# Mutating a nanobody against a HEAT repeat protein

The target is a HEAT repeat protein from the PVC group: MSQSHRKYEEIGEWSHEVVERALRDDDTEVLLRAVIGVSMHHDDWRYAQGLCVRLSTHHHFNVRGNAVLGFGHIARVHQQLDRATVQPIIEAALRDTNDYIRGHGHDAADDTAHFLGWSYDEKPVA

The starting nanobody, numbered sequentially rather than by an antibody scheme: DVQLVESGGGLVQPGGSLRLSCAASESIFRRSDMAWYRQGPGEQRELVAVILLGGITAYADSVKGRFTISRDNAKNMVYLLMSNLRPEDTAVYYCNRFTRLPWGQGTQVTVSS

Backbone model:
Amino acid sequence: MSQSHRKYEEIGEWSHEVVERALRDDDTEVLLRAVIGVSMHHDDWRYAQGLCVRLSTHHHFNVRGNAVLGFGHIARVHQQLDRATVQPIIEAALRDTNDYIRGHGHDAADDTAHFLGWSYDEKPVA
Amino acid sequence: DVQLVESGGGLVQPGGSLRLSCAASESIFRRSDMAWYRQGPGEQRELVAVILLGGITAYADSVKGRFTISRDNAKNMVYLLMSNLRPEDTAVYYCNRFTRLPWGQGTQVTVSS
Repeated sequence: MSQSHRKYEEIGEWSHEVVERALRDDDTEVLLRAVIGVSMHHDDWRYAQGLCVRLSTHHHFNVRGNAVLGFGHIARVHQQLDRATVQPIIEAALRDTNDYIRGHGHDAADDTAHFLGWSYDEKPVA
Repeated sequence: DVQLVESGGGLVQPGGSLRLSCAASESIFRRSDMAWYRQGPGEQRELVAVILLGGITAYADSVKGRFTISRDNAKNMVYLLMSNLRPEDTAVYYCNRFTRLPWGQGTQVTVSS
């Protein structure tokens, strides 16, 4: 029997209504789980990209990091992103001195290079 | 390079328990969110549990309350404690980051009534 009403336990499916409420309330735990689930599983890549863009500047480092990595998930699943919007965000993450953010940036850059053919000219500051 | 080695699988009766282990390199482990996935015969690989660098966890609904993911950053280990196992938990279990990186061989868990 499914326990689908426990949203933070469900990795795969997220309604737009729940996500939008979490954004309005800045519900960090819901947003963290939503950005992971939406970027990995949502059918509409534009919606998924929009969420990752909005959360890429979030105050919580786990949310920001998983928003950046979410671009890699979208690239893998959909093979589609708006490069002009997304690549600068990944490049900023590659320059971040925080190891967590830079690591997520590296993974997103690797995925977008592999699945979308994007190129990244310089490595982040070591 | 990331090297991930899963272990701890086996044959167990319904209701039983197993603890899976995943060893990873220190440099990758320290910066990464880690996850367990599983793949049953003829099925797609599914995310089972995730543990973020900060310790926050999330679970697939099908395993919540029965499985516990944990990490030991000093040993570069991720664990999956599986309790109250059911036949539908039968799968090869994989540890990985949230990336396209190569998968390990996994560890087989078989729950047989």

All structures and binding outcomes here are computed predictions, and none has been checked by experiment.

1. Q: How do Y59F and F98Y together affect the bound state? A: They are predicted to destabilise it greatly, so the starting design remains the current lead. The binder's Tyr59, in CDR2, only grazes target Glu10 and Ile11, while Phe98, in CDR3, lies against target Ile36, Met40, Leu69 and His73. The variant has no reliable pose. A new hydroxyl may suit that largely nonpolar patch poorly, but either mutation could be responsible.

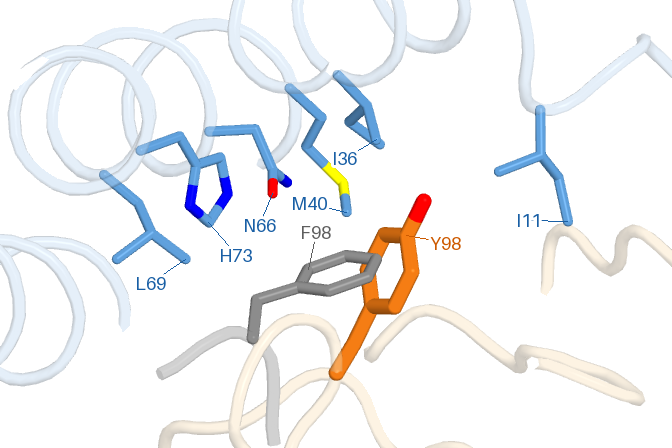
F98Y near target Ile36, Met40, Leu69 and His73, with the old side chain gray, the new one orange and target residues blue. Dashes in these pictures mark polar contacts in a single prediction; a bond that most other predictions lack is treated as absent in the text.

2. Q: Does G54P help or harm binding? A: It harms predicted binding severely. The binder's Gly54, in CDR2, makes only glancing contact with target Asn62, and with proline the complex cannot be modelled with confidence. The loop may need glycine's flexibility or small size.

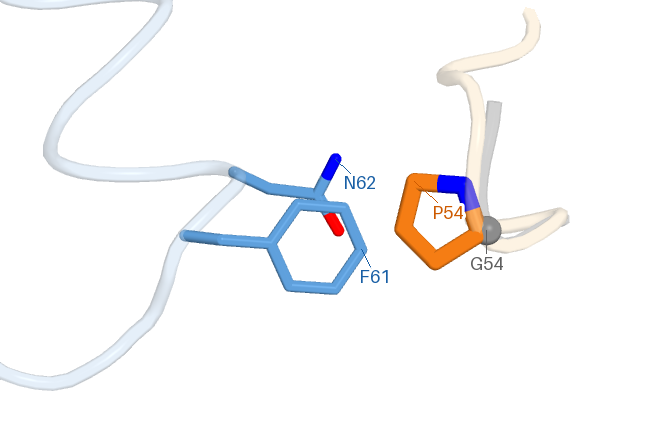
G54P laid onto the earlier pose, near target Phe61 and Asn62.

3. Q: Do I56M and T57V affect how the nanobody binds? A: They seem to: predicted binding improves, and this design becomes the current lead. In CDR2, Ile56 rests on target Leu32, whereas the longer, flexible Met56 also reaches target Arg33. Position 57 keeps its hydrogen bond to Arg33, which uses the binder's backbone. The added packing may explain the gain, although the mutations arrive together and binder Arg100 loses its salt bridge to target Asp111.

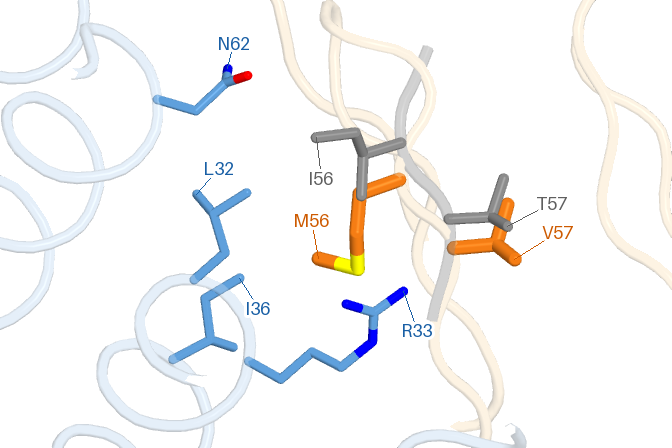
I56M and T57V with target Leu32, Arg33, Ile36 and Asn62.

4. Q: Does the R31P, L53D variant bind more tightly than the current lead? A: No, it is predicted to bind far less tightly. In the lead, CDR1's Arg31 forms a salt bridge with target Asp99, and CDR2's Leu53 sits against target Tyr100. No convincing pose emerges for the variant. Removing a positive charge and adding a negative one near an acidic residue plausibly both cost something.

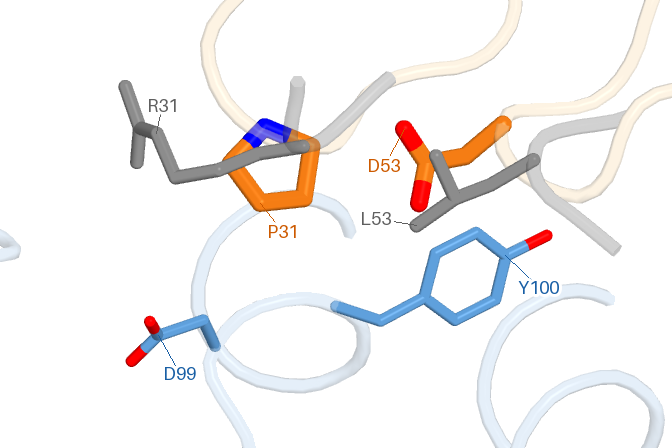
R31P and L53D with target Asp99 and Tyr100.

5. Q: What is the impact of D33E and Y59G on the bound state? A: It is strongly destabilised in the prediction, with no dependable pose. The binder's Asp33, in CDR1, hydrogen-bonds to target Asn66, Tyr100 and His104. Glutamate keeps the charge but may overshoot these partners. Replacing the lightly touching Tyr59 with glycine could also loosen the nanobody's own fold.

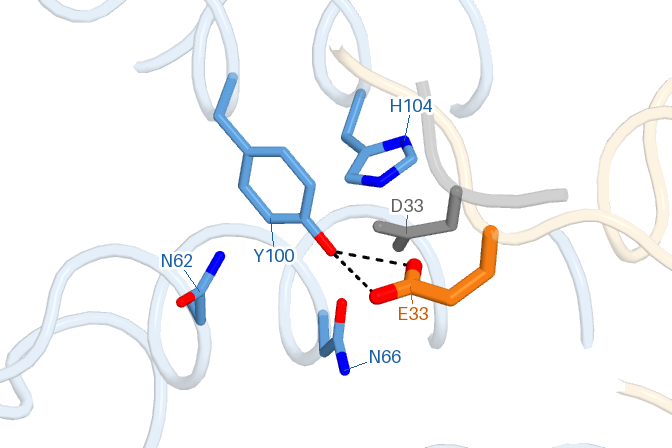
D33E with target Asn62, Asn66, Tyr100 and His104.

6. Q: Do R97F and R100Y help or harm? A: They do great harm to predicted binding, leaving the pose uncertain. In the lead's CDR3, Arg97 pairs with target Asp107, while Arg100 pairs with target Asp110 and leans on His114 and Phe115. Aromatic rings offer bulk but no positive charge, which probably matters on this acidic stretch.

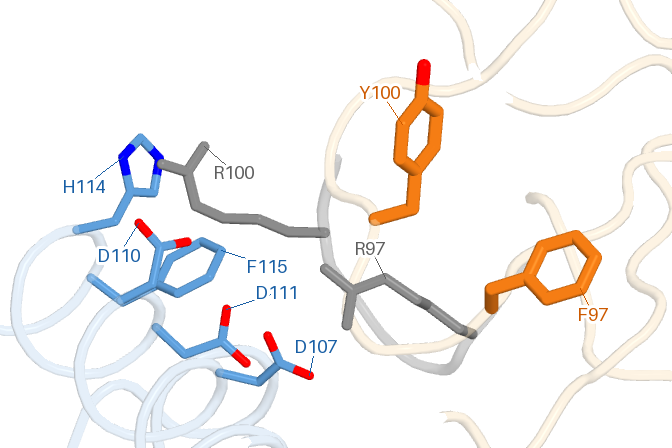
R97F and R100Y laid onto the earlier pose, near target Asp107, Asp110, Asp111, His114 and Phe115.

7. Q: Do R31Y and L53W change how the nanobody binds? A: Apparently so: predicted binding weakens sharply, and the variant cannot be placed reliably. Tyrosine cannot reproduce binder Arg31's salt bridge to target Asp99. Tryptophan may also be too large for the spot where binder Leu53 meets target Tyr100.

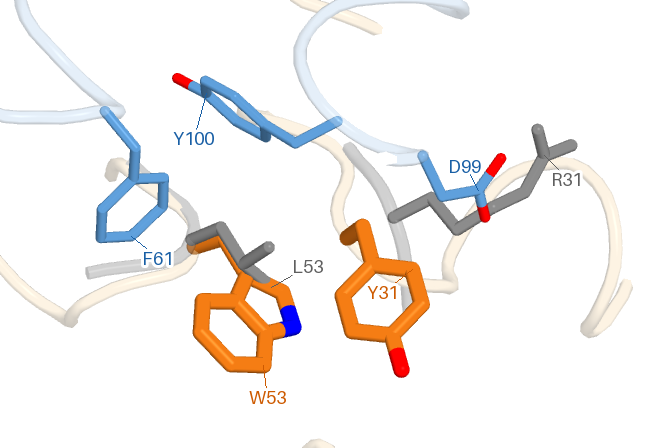
R31Y and L53W laid onto the earlier pose, near target Phe61, Asp99 and Tyr100.

8. Q: Does the G54N, A58L variant bind more tightly than the current lead? A: No, much less tightly, by prediction. Both CDR2 positions gain contacts. Asn54 hydrogen-bonds to target Asn62, which glycine only brushed, and Leu58 presses on target Ile11 and Arg33, where alanine merely skimmed Ile11. These contacts do not explain the loss, though crowding or backbone strain is possible.

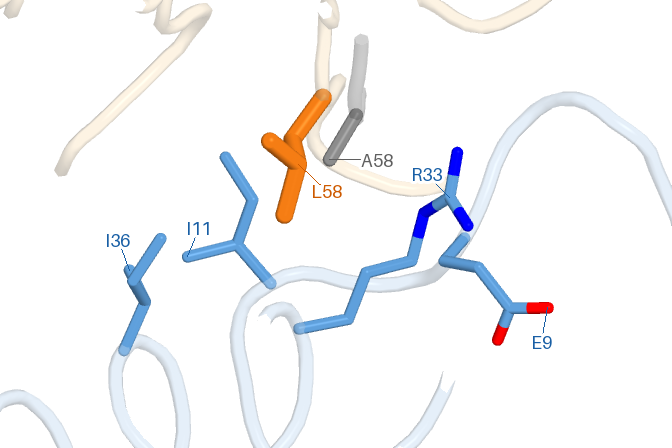
A58L with target Glu9, Ile11, Arg33 and Ile36.

9. Q: How does F98L affect the bound state? A: Its predicted stability is essentially unaltered, and the current lead stays. The binder's Phe98 touches target Ile36, Leu69 and His73, while the smaller leucine keeps only Leu69. Other gains may compensate: binder Ala58 packs against target Ile11, binder Tyr59 forms a backbone hydrogen bond with it, and binder Arg100 recovers target Asp111.

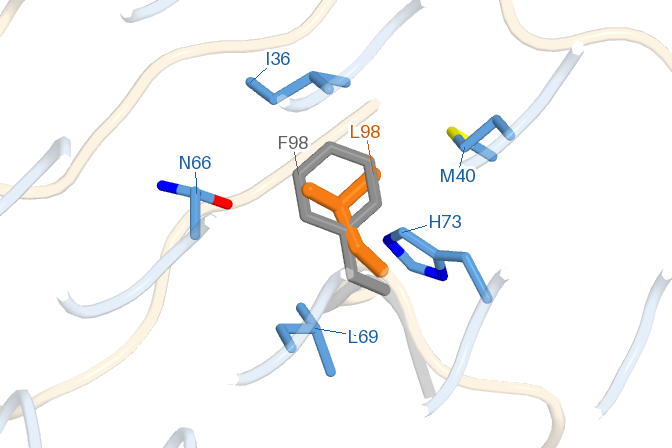
F98L with target Ile36, Met40, Asn66, Leu69 and His73.

10. Q: Do R31M and F98R help or harm? A: They harm predicted binding badly, and no trustworthy pose remains. Methionine resembles the stem of binder Arg31 but lacks the charge that pairs with target Asp99. Arginine at binder position 98 would bring a charge up against target Ile36 and Leu69. Either could account for the result.

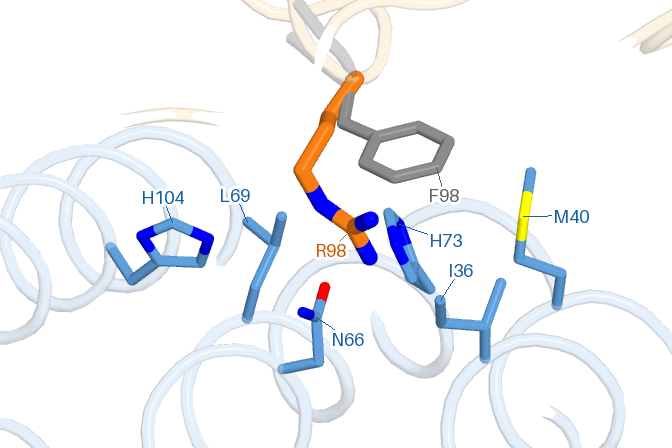
F98R laid onto the earlier pose, near target Ile36, Met40, Leu69 and His73.

11. Q: Do L52D and F98L affect binding? A: They seem to: predicted binding falls steeply, with no settled pose. In the lead, CDR2's Leu52 lies against target Leu32 and Asn62. Since F98L alone is neutral, suspicion falls on the binder's Asp52, whose carboxylate would give up water to sit beside a leucine.

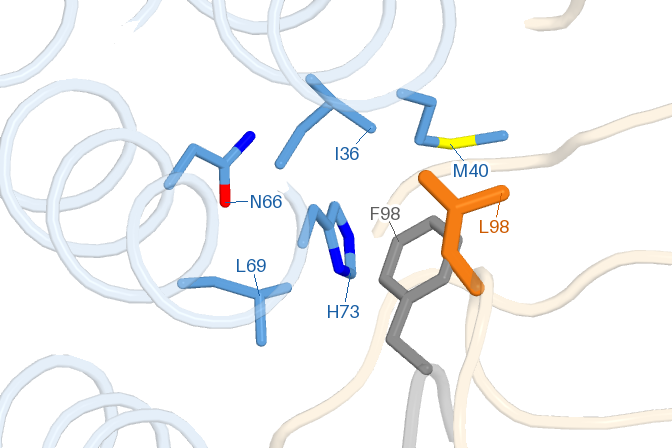
F98L with target Ile36, Met40, Asn66, Leu69 and His73.

12. Q: Does the Y59K, R100F variant bind more tightly than the current lead? A: No, its predicted binding is far weaker and its pose unresolved. Phenylalanine at binder position 100 might still meet target His114 and Phe115, but it cannot form a salt bridge with Asp110. Lysine replaces the binder's peripheral Tyr59 near target Glu10, and its share of the loss is unknown.

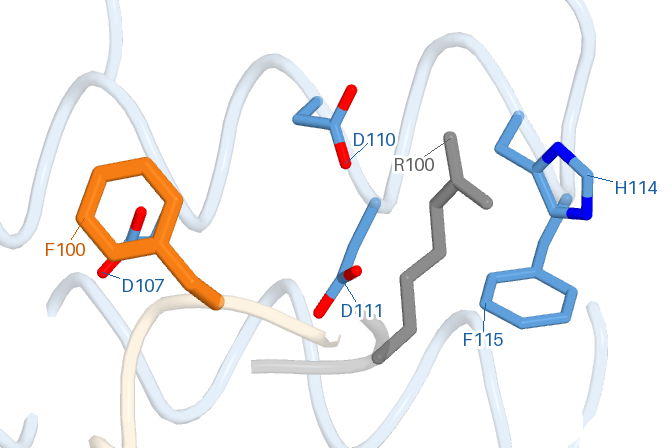
R100F laid onto the earlier pose, near target Asp110, Asp111, His114 and Phe115.

13. Q: What do R31Y and Y59W do to the bound state? A: They destabilise it markedly in the model. The binder's Tyr31 still touches target Asp99, but a hydrogen bond replaces the salt bridge, and Trp59 finds no steady partner. The pose shifts, separating binder Leu47, Met56 and Lys64 from target Ile11, Arg33 and Glu10, respectively. Both the lost charge and the bulkier ring could contribute.

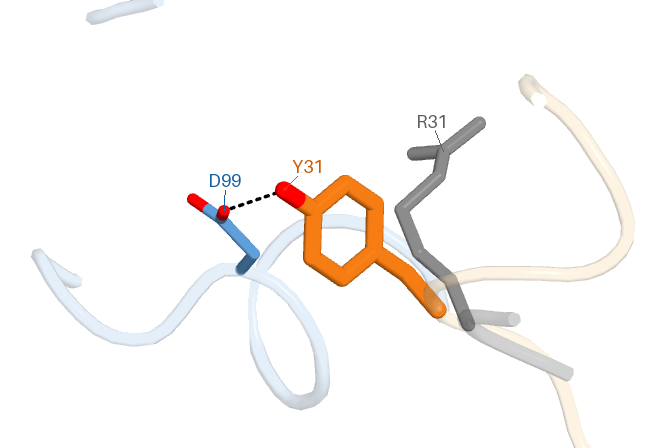
R31Y with target Asp99.

14. Q: Do L52F and F98L help or harm? A: They help predicted binding, and both carry into the new lead. The binder's Phe52 keeps target Leu32 and trades Asn62 for Ile36 and Asn66, while Leu98 retains only target Leu69. Binder Arg100 regains target Asp111, though Met56 leaves target Arg33. Because F98L alone is neutral, the gain points to Phe52, whose ring may cover the part of Ile36 that Phe98 vacates.

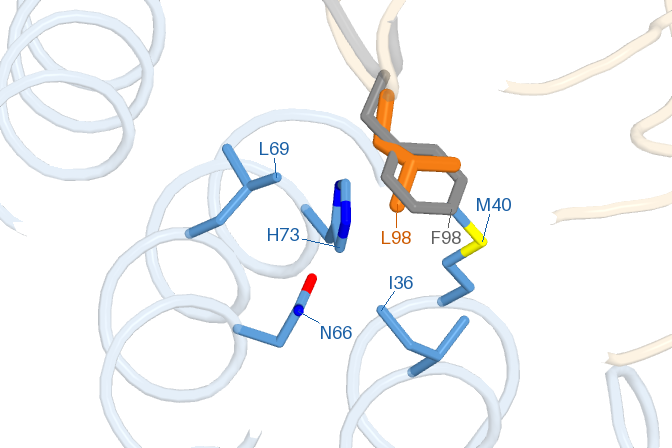
F98L with target Ile36, Met40, Asn66, Leu69 and His73.

15. Q: Do R97Y and L98Q affect how the nanobody binds? A: They appear to: predicted binding weakens greatly. The binder's Tyr97 has no steady contact where arginine paired with target Asp107. Polar Gln98 only brushes target Asn66, Leu69 and His104, where leucine sat firmly on Leu69. The pose moves, and binder Arg31, Asp33 and Thr99 lose their packing or hydrogen bond with target Asp99, His104 and Asp107, respectively. The two CDR3 residues may together help hold the nanobody in register.

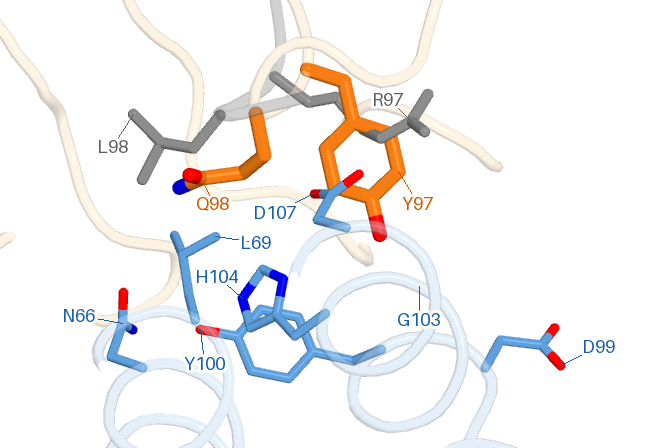
R97Y and L98Q, with the old binder laid onto the new pose, near target Asn66, Leu69, His104 and Asp107.

16. Q: Does the R100M variant bind more tightly than the current lead? A: No, it is predicted to bind much less tightly. The binder's Arg100 bridges target Asp110 and Asp111 and rests on His114 and Phe115. Methionine gives up all of these for target Arg76. Binder Leu53 gains target Phe61, but binder Asp33 loses its hydrogen bond to target His104. This single mutation suggests that length without charge is insufficient here.

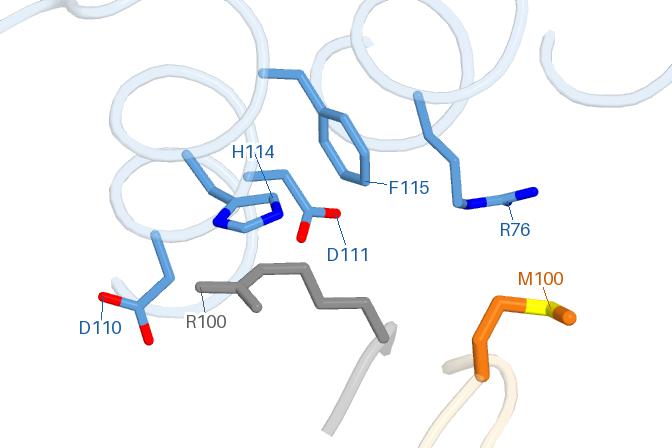
R100M with target Arg76, Asp110, Asp111, His114 and Phe115.

17. Q: How do L98G and R100Q affect the bound state? A: They are predicted to destabilise it severely, and the model finds no credible pose. Glycine removes the binder side chain that meets target Leu69. Glutamine can donate hydrogen bonds but lacks binder Arg100's charge for target Asp110 and Asp111. Both losses probably matter.

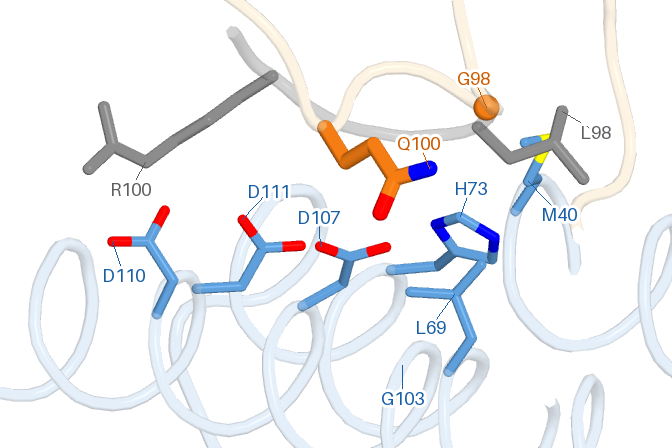
L98G and R100Q laid onto the earlier pose, near target Leu69, His73, Asp110 and Asp111.

18. Q: Does V57T help or harm? A: It helps predicted binding, and this design becomes the current lead. The binder regains its original CDR2 threonine, and the backbone hydrogen bond to target Arg33 persists, so that contact does not explain the gain. A hydroxyl may simply suit the position better than a methyl group. In hindsight, I56M is the likelier source of design 3's improvement.

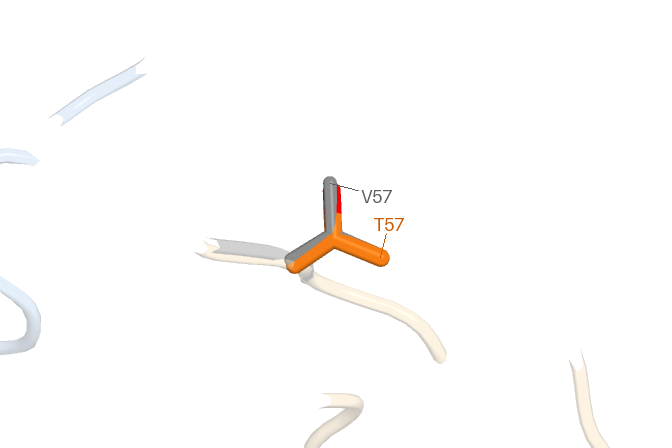
V57T, with no target residue close enough to be drawn.

The best design overall is design 18, which carries L52F, I56M and F98L and is predicted, with a confident interface, to bind far better than the start: DVQLVESGGGLVQPGGSLRLSCAASESIFRRSDMAWYRQGPGEQRELVAVIFLGGMTAYADSVKGRFTISRDNAKNMVYLLMSNLRPEDTAVYYCNRLTRLPWGQGTQVTVSS

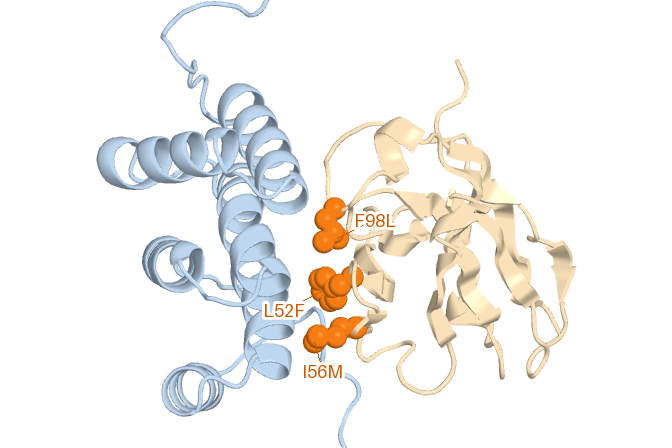
The final complex, with the target pale blue, the binder pale orange and side chains that differ from the start as orange spheres.

The predictions favor a binder that meets this target's acidic residues with positive charge: Arg31 for target Asp99, Arg97 for Asp107, Arg100 for Asp110 and Asp111, and framework Lys64 for Glu10. The evidence is clearest for Arg100, the only one of these mutated alone. They also favor keeping the binder's short Asp33 among target Asn66, Tyr100 and His104, and Thr57, whose backbone bonds to target Arg33.

Elsewhere, the favored side chains are hydrophobic: binder Phe52 on target Leu32 and Ile36, Met56 on Glu29 and Leu32, Leu53 on Tyr100, Leu98 on Leu69, and framework Leu47 on Ile11 and Met40. The predictions argue against uncharged replacements for the three arginines, aspartate at binder positions 52 or 53, polar residues or glycine at 98, and changes to Gly54, Ala58 or Tyr59. Most of these cautions come from paired mutations, so the individual blame is uncertain.